Minibinder variants against an HxlR family regulator

The starting design is a 71-residue helical minibinder set against an HxlR family transcriptional regulator from Cytophagales. All structures are models, and every effect on binding is predicted from them, not measured.

Target: MNEPSQRTLKSDETTQLVLKKTLDIVCGKWRLYIIFQLTDQACRYGELRRRIPQVSEKVLVQELKELVGLGVIEKTTYNETPPRVEYRLTERGRKVLPILLQLKTVGETFLEV

Starting design: SMKLTKEEKKAILEDRDLFIEFYLEFAEEYGNEKAYNDMMKAIDEGKASEFWEEQKEIDEDFVDKLWDKNQ

Folding the sequences together gives this model.
Amino acid sequence: MNEPSQRTLKSDETTQLVLKKTLDIVCGKWRLYIIFQLTDQACRYGELRRRIPQVSEKVLVQELKELVGLGVIEKTTYNETPPRVEYRLTERGRKVLPILLQLKTVGETFLEV
Amino acid sequence: SMKLTKEEKKAILEDRDLFIEFYLEFAEEYGNEKAYNDMMKAIDEGKASEFWEEQKEIDEDFVDKLWDKNQ
Repeated sequence: MNEPSQRTLKSDETTQLVLKKTLDIVCGKWRLYIIFQLTDQACRYGELRRRIPQVSEKVLVQELKELVGLGVIEKTTYNETPPRVEYRLTERGRKVLPILLQLKTVGETFLEV
Repeated sequence: SMKLTKEEKKAILEDRDLFIEFYLEFAEEYGNEKAYNDMMKAIDEGKASEFWEEQKEIDEDFVDKLWDKNQ
């Protein structure tokens, strides 16, 4: 009990890989802002711009592309007139969303709300 | 995977945010790195709306233009 097991030492590489993936998903000033806007609804690009007015358009475009590439969100095009394009959480994004929502507790703690 | 009619392409051109989305999507899909980077540069410089208005004035289908060329 008082010393780390050999499995614990062998799992350091796995832990580092897991932490890296976690940071890839959440590392970025605006990634959680975007993910949280998609909690209850898909959003168009223009809606995301309006809901996060502090983010520059360049950064928003880049972050959406990265989150799509990471598999957290997906971009869906609906063939209508005019066509409609929406971003939404993927199935995997939705599975981790409750954990990501708990990160709000960090901010709540330091704002004392 | 996005087959758009001429009418749909015209409707896209009338909406700045929709146009930005489809321009980037088709540029990426067709491997037109120059077109993708030109739009991103316009966005970075705060000139995305000017870029959009210029594209509306071009008498060529923007999807065909993106496909056509940097071979």

The binder's N-terminus and helix 1 lie along a target strand and loop, from Thr77 to Pro83. Helix 2 rests Phe22 on the same region and pairs acidic side chains with target Arg49, Lys65 and Lys75. Helix 3 meets the target helix bearing Glu57, Lys58 and Val61. Each design mutates the incumbent, the best binder so far.

1. Y36E and M40L alter helix 3, where Tyr36 hydrogen-bonds to target Lys65 and Met40 touches target Val61. The design ranks lower than the start, which stays. No reliable pose emerges to show which mutation is responsible.

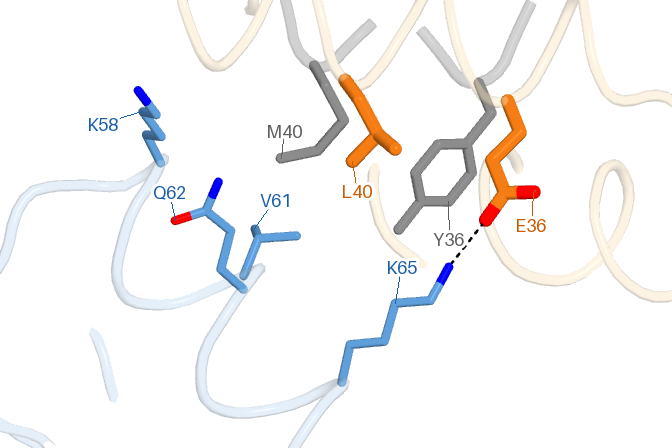
Y36E and M40L near target Lys58, Val61 and Lys65, with old side chains gray, new ones orange and target residues blue. In every panel, a dashed line is a polar contact in that particular model; only those that persist from model to model count as bonds in the text.

2. E8Q, E25D and M40L change residues that meet target Pro83, Lys75 and Val61, respectively. This design ranks far higher and becomes the incumbent. Gln8 hydrogen-bonds to target Asn79 and the Glu80 backbone while lying against Thr81 and Pro83. Asp25 retains the salt bridge, and Leu40 only grazes target Val61. The new amide, which can donate hydrogen bonds where a carboxylate cannot, is the likeliest contributor, though it is not tested alone.

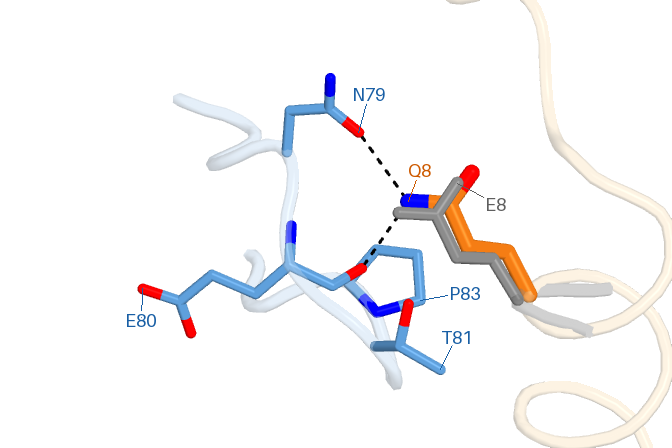
E8Q beside target Asn79, Glu80, Thr81 and Pro83.

3. D17M replaces the salt-bridge partner of target Arg49, F22M the ring on target Thr77, Pro83 and Val85, and I43H the side chain against target Glu57 and Lys58. The result ranks far lower, with no dependable pose. Losing a charge pair and aromatic packing together may explain it.

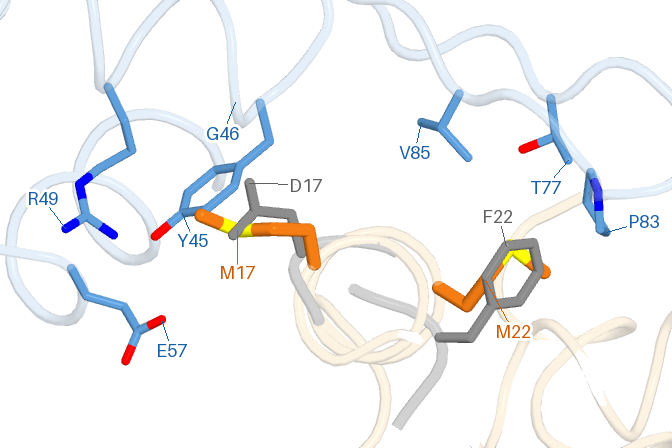
D17M and F22M with target Arg49, Thr77, Pro83 and Val85.

4. A11R, R16G and E21R come next. Ala11 touches target Pro82, Arg16 pairs with target Glu57, and Glu21 bonds to target Lys75 and Tyr87. The design ranks far lower and cannot be placed with confidence. Arg21 would face a lysine, so repulsion is one plausible cause.

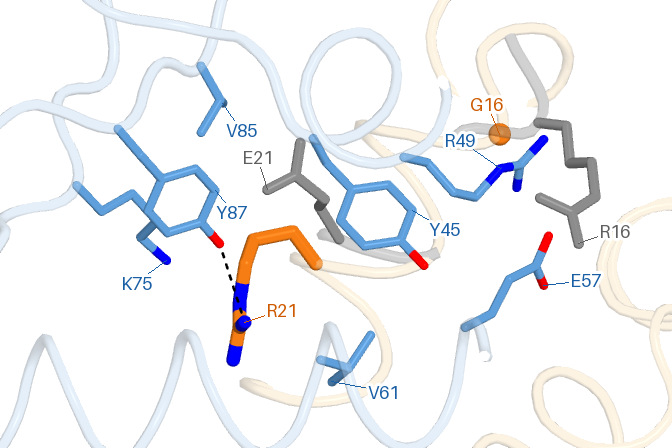
E21R and R16G with target Glu57, Lys75 and Tyr87.

5. I12V trims a side chain on target Pro83, and L40M restores methionine where leucine skims target Val61. The pair ranks higher and is carried forward. Val12 keeps its proline contact, and Met40 packs more fully against the target valine. A longer, flexible chain probably reaches better, although Val12 may share the credit.

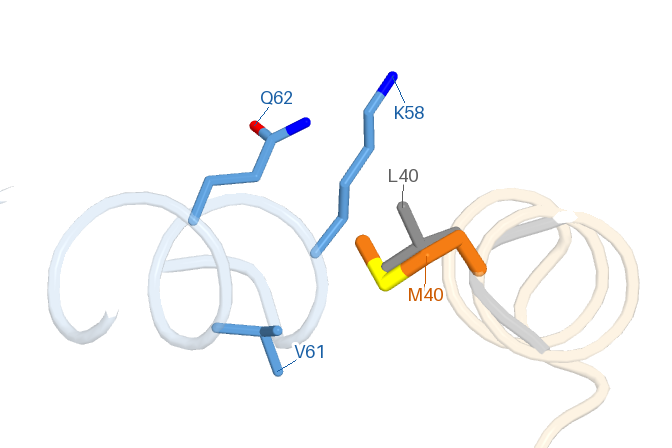
L40M beside target Lys58, Val61 and Gln62.

6. Q8T, A11W and F22L all face the target loop, where binder Gln8 makes its hydrogen bonds, Ala11 meets target Pro82 and Phe22 covers target Pro83. Together they rank far lower, and the pose is uncertain. Threonine may be too short for those bonds, and tryptophan too bulky for an alanine's place.

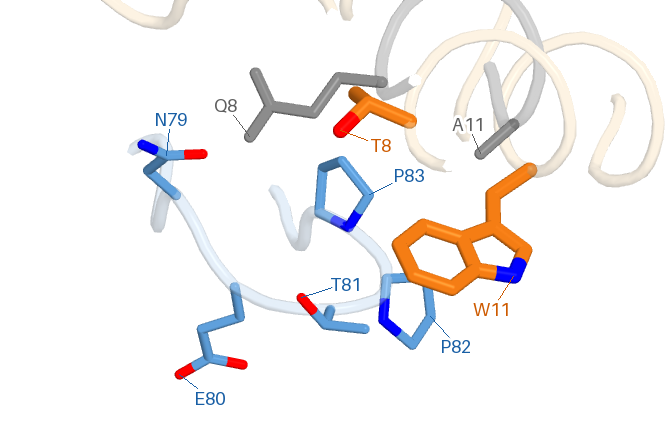
Q8T and A11W along target Asn79 to Pro83.

7. Q8I, E21R and E28M replace the loop-binding amide and the acids paired with target Lys75 and Lys65. This combination ranks far lower. No trustworthy pose results, plausibly because three polar anchors go at once.

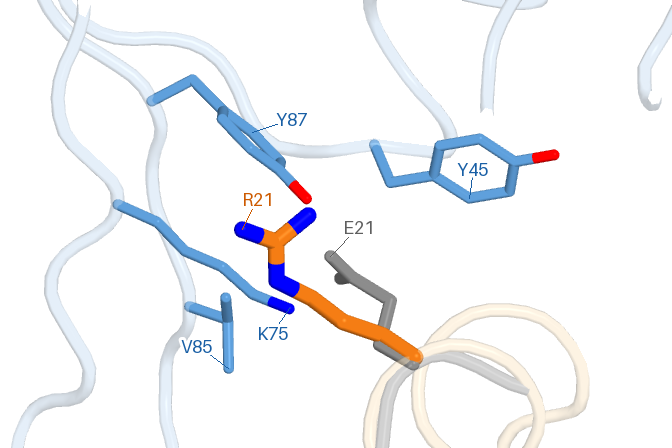
E21R laid onto the earlier design's pose, near target Tyr45, Lys75 and Tyr87.

8. M2S and Q8V change Met2, which lies on target Thr77, Asn79 and Pro83, and the hydrogen-bonding Gln8. The design ranks far lower. Ser2 makes no lasting contact, Val8 reaches only target Pro83, and Phe22 loses target Thr77. Both replacements appear too short to hold this region.

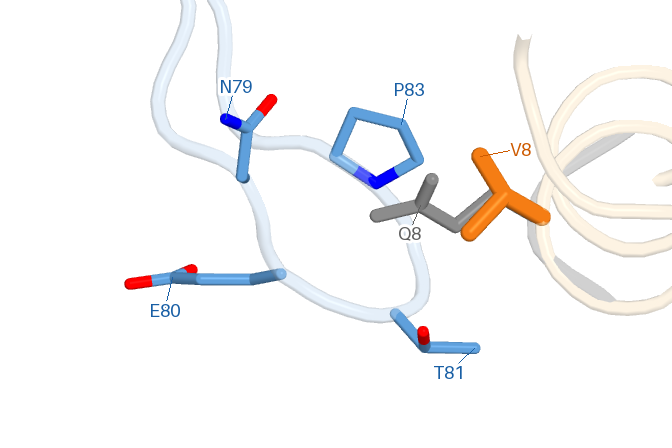
Q8V facing target Asn79, Glu80 and Pro83.

9. L18W and M40D swap the hydrophobic residues on target Val85 and Val61. The variant ranks far lower. Trp18 merely brushes target Pro83, Asp40 has no stable partner, and Glu21 loses its salt bridge to target Lys75. New contacts, including Asp17 with target Arg50, apparently cannot offset the lost packing.

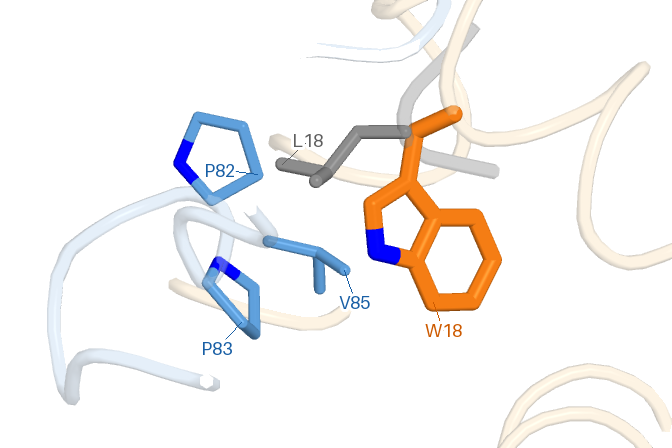
L18W near target Pro82, Pro83 and Val85.

10. D25E lengthens the partner of target Lys75, I43L reshapes the residue on target Glu57 and Lys58, and L66Y changes a position without steady target contact. The design ranks about level, so the incumbent stays. Glu25 and Leu43 keep the same partners, which may explain the tie. Added packing, including Leu24 on target Val61 and Met40 on target Gln62, brings no net gain.

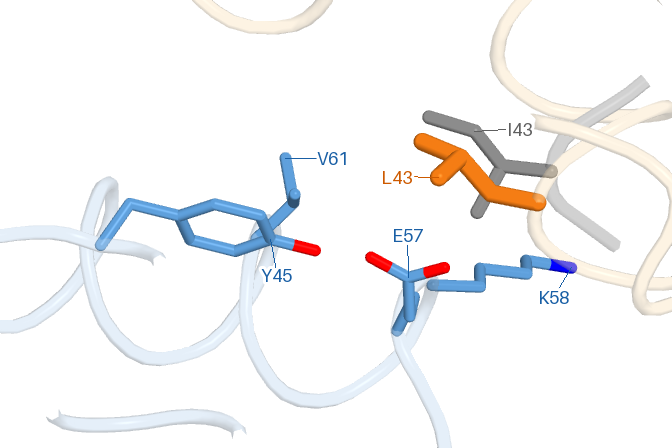
I43L with target Glu57, Lys58 and Val61.

11. Q8L replaces the amide bonded to target Asn79 and Glu80, while A11M enlarges the residue on target Pro82. The pair ranks far lower. Both new side chains lie against the loop, but the hydrogen bonds are gone, suggesting that nonpolar contact is a poor substitute here.

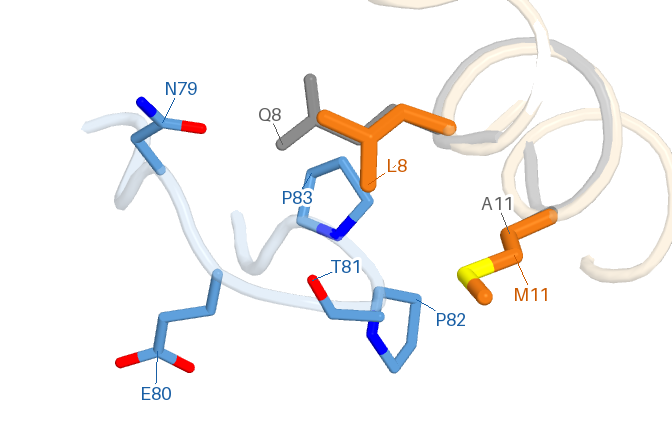
Q8L and A11M along target Asn79 to Pro83.

12. M2Y and R16N alter the methionine on target Thr77, Asn79 and Pro83 and the arginine paired with target Glu57. This design ranks far lower. Tyr2 hardly reaches target Thr77, Asn16 has no steady contact, and Leu18 and Glu21 leave target Val85. These losses seem to outweigh removing a positive charge near target Arg49.

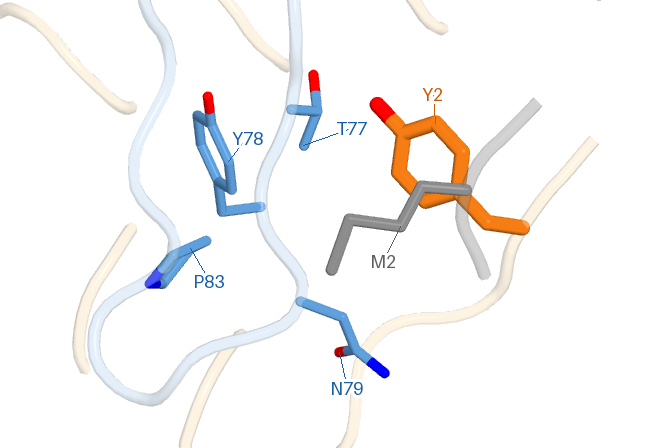
M2Y beside target Thr77, Asn79 and Pro83.

13. M2S, D17V and F22Y change two residues on target Thr77 and Pro83, plus the aspartate paired with target Arg49. The trio ranks far lower and yields no convincing pose. Lost methionine packing, a missing salt bridge or the cost of burying a hydroxyl could each contribute.

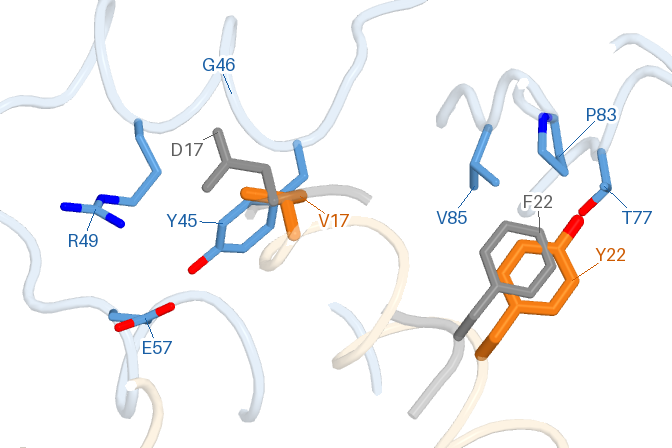
D17V and F22Y with target Arg49, Thr77, Pro83 and Val85.

14. D38E changes a helix 3 residue with no steady target contact, and I43L revisits the one on target Glu57 and Lys58. The design ranks higher and takes over as incumbent. Leu43 keeps those partners and Glu38 gains none, while Leu24 picks up target Val61 and Met40 adds target Gln62. Closer helix packing may help, but design 10 gains the same contacts without rising, so they do not fully explain the result.

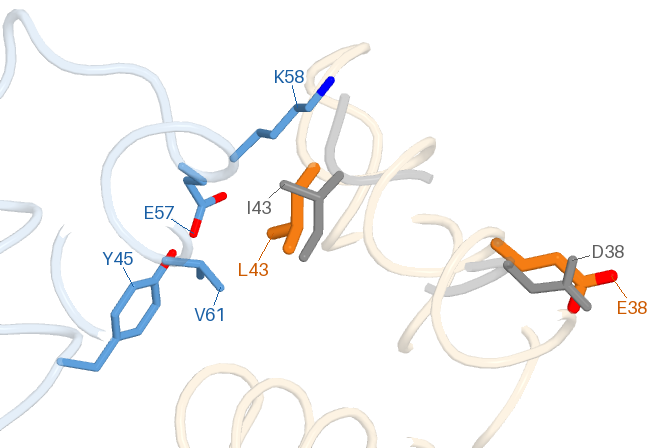
I43L and D38E, with target Glu57, Lys58 and Val61.

15. D17E, D25P and M40N replace the partners of target Arg49, Lys75, and Val61 with Gln62, respectively. The outcome is a far lower rank. Glu17 pairs with both target Arg49 and Arg50, but Pro25 and Asn40 make only glancing contacts. Their lost charge pair and packing probably dominate, and proline may also distort helix 2.

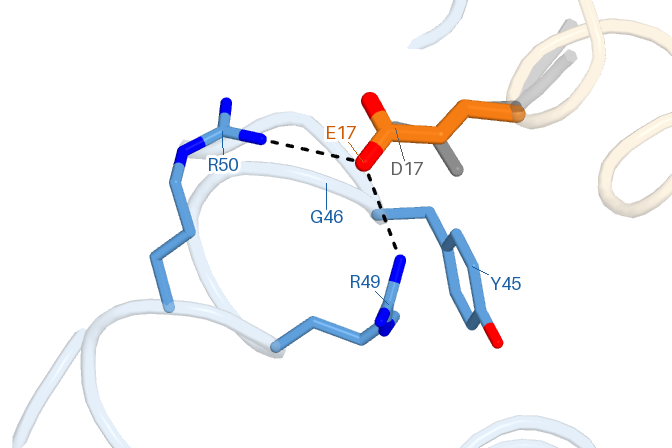
D17E near target Tyr45, Arg49 and Arg50.

16. Q8L and L24Y exchange the loop-binding glutamine and the leucine on target Val61. The design ranks far lower, without a reliable pose. That fits a need for the amide, although crowding by Tyr24 is also possible.

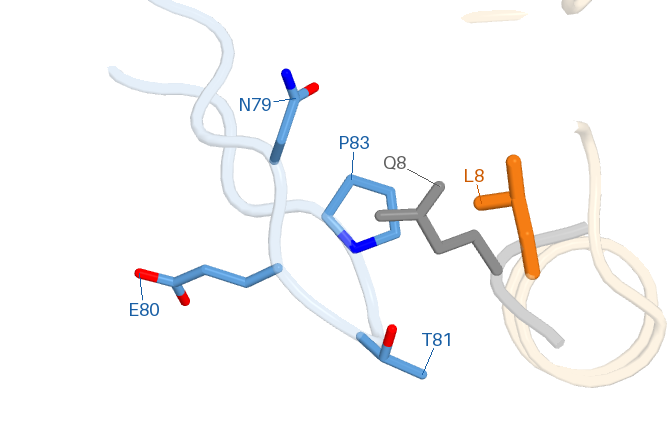
Q8L facing target Asn79, Glu80 and Pro83.

17. M2E puts a charge where methionine meets target Thr77 and Asn79, L43I reverts the residue on target Glu57 and Lys58, and I58L alters a binder loop position with no steady target contact. The variant ranks far lower. Glu2 disengages, and although Ile43 keeps its partners, the packing gained in design 14 disappears. Either loss could matter.

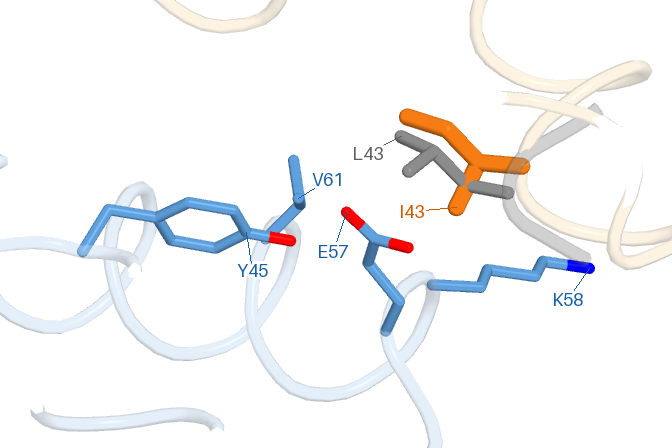
L43I with target Glu57, Lys58 and Val61.

18. L4W enlarges a residue that grazes target Pro83, and D17L replaces the acid that meets target Tyr45, Gly46 and Arg49. The pair ranks far lower. Trp4 settles on the proline, but Leu17 retains only the tyrosine contact. The salt bridge is probably worth more than the added packing.

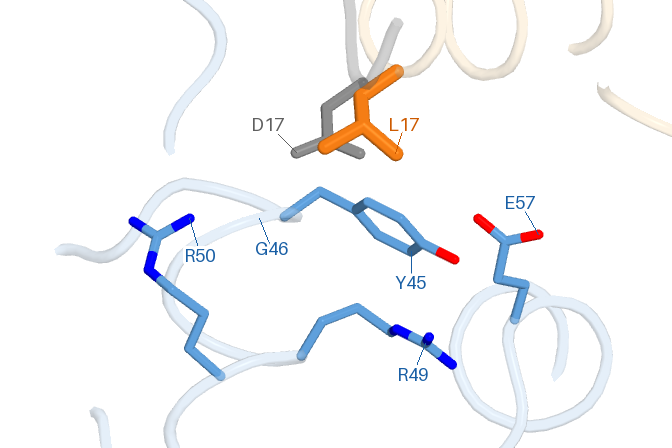
D17L near target Tyr45, Gly46 and Arg49.

The best overall is design 14, which ranks far higher than the start and has a confidently predicted interface. It carries E8Q, I12V, E25D, D38E and I43L.

Final design: SMKLTKEQKKAVLEDRDLFIEFYLDFAEEYGNEKAYNEMMKALDEGKASEFWEEQKEIDEDFVDKLWDKNQ

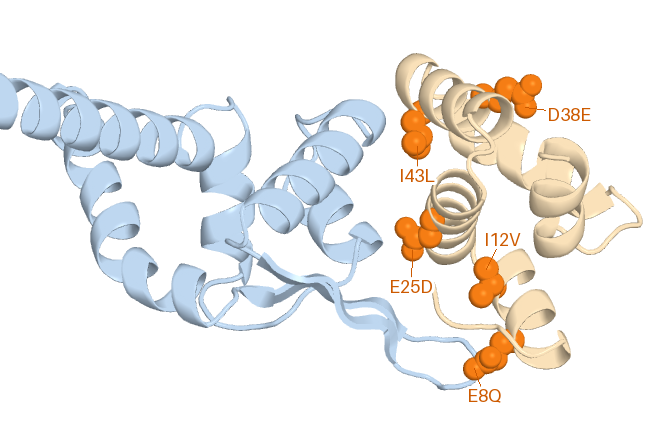
The final complex, with the target pale blue, the binder pale orange and side chains that differ from the start as orange spheres.

Because the mutations come in groups, preferences at single positions are inferences. At the target's Thr77 to Val85 stretch, the predictions favor a hydrogen-bonding Gln8 on the binder, supported by nonpolar Met2, Leu18 and Phe22 and compact Ala11 and Val12. Along helix 2 they favor matched polar partners: Arg16 for target Glu57, Asp17 for target Arg49, Glu21 for target Tyr87, an acid at 25 for target Lys75, and Glu28 for target Lys65. Against the target helix from Glu57 to Gln62, they favor hydrophobic Leu24, Met40 and Leu43, with Asp44 paired to target Lys58.

The predictions disfavor designs that give up the amide at 8, remove or reverse the helix 2 charges, put short polar residues at 2 or 40, or add bulk at 11 or 18. Extra contacts elsewhere do not rescue such designs.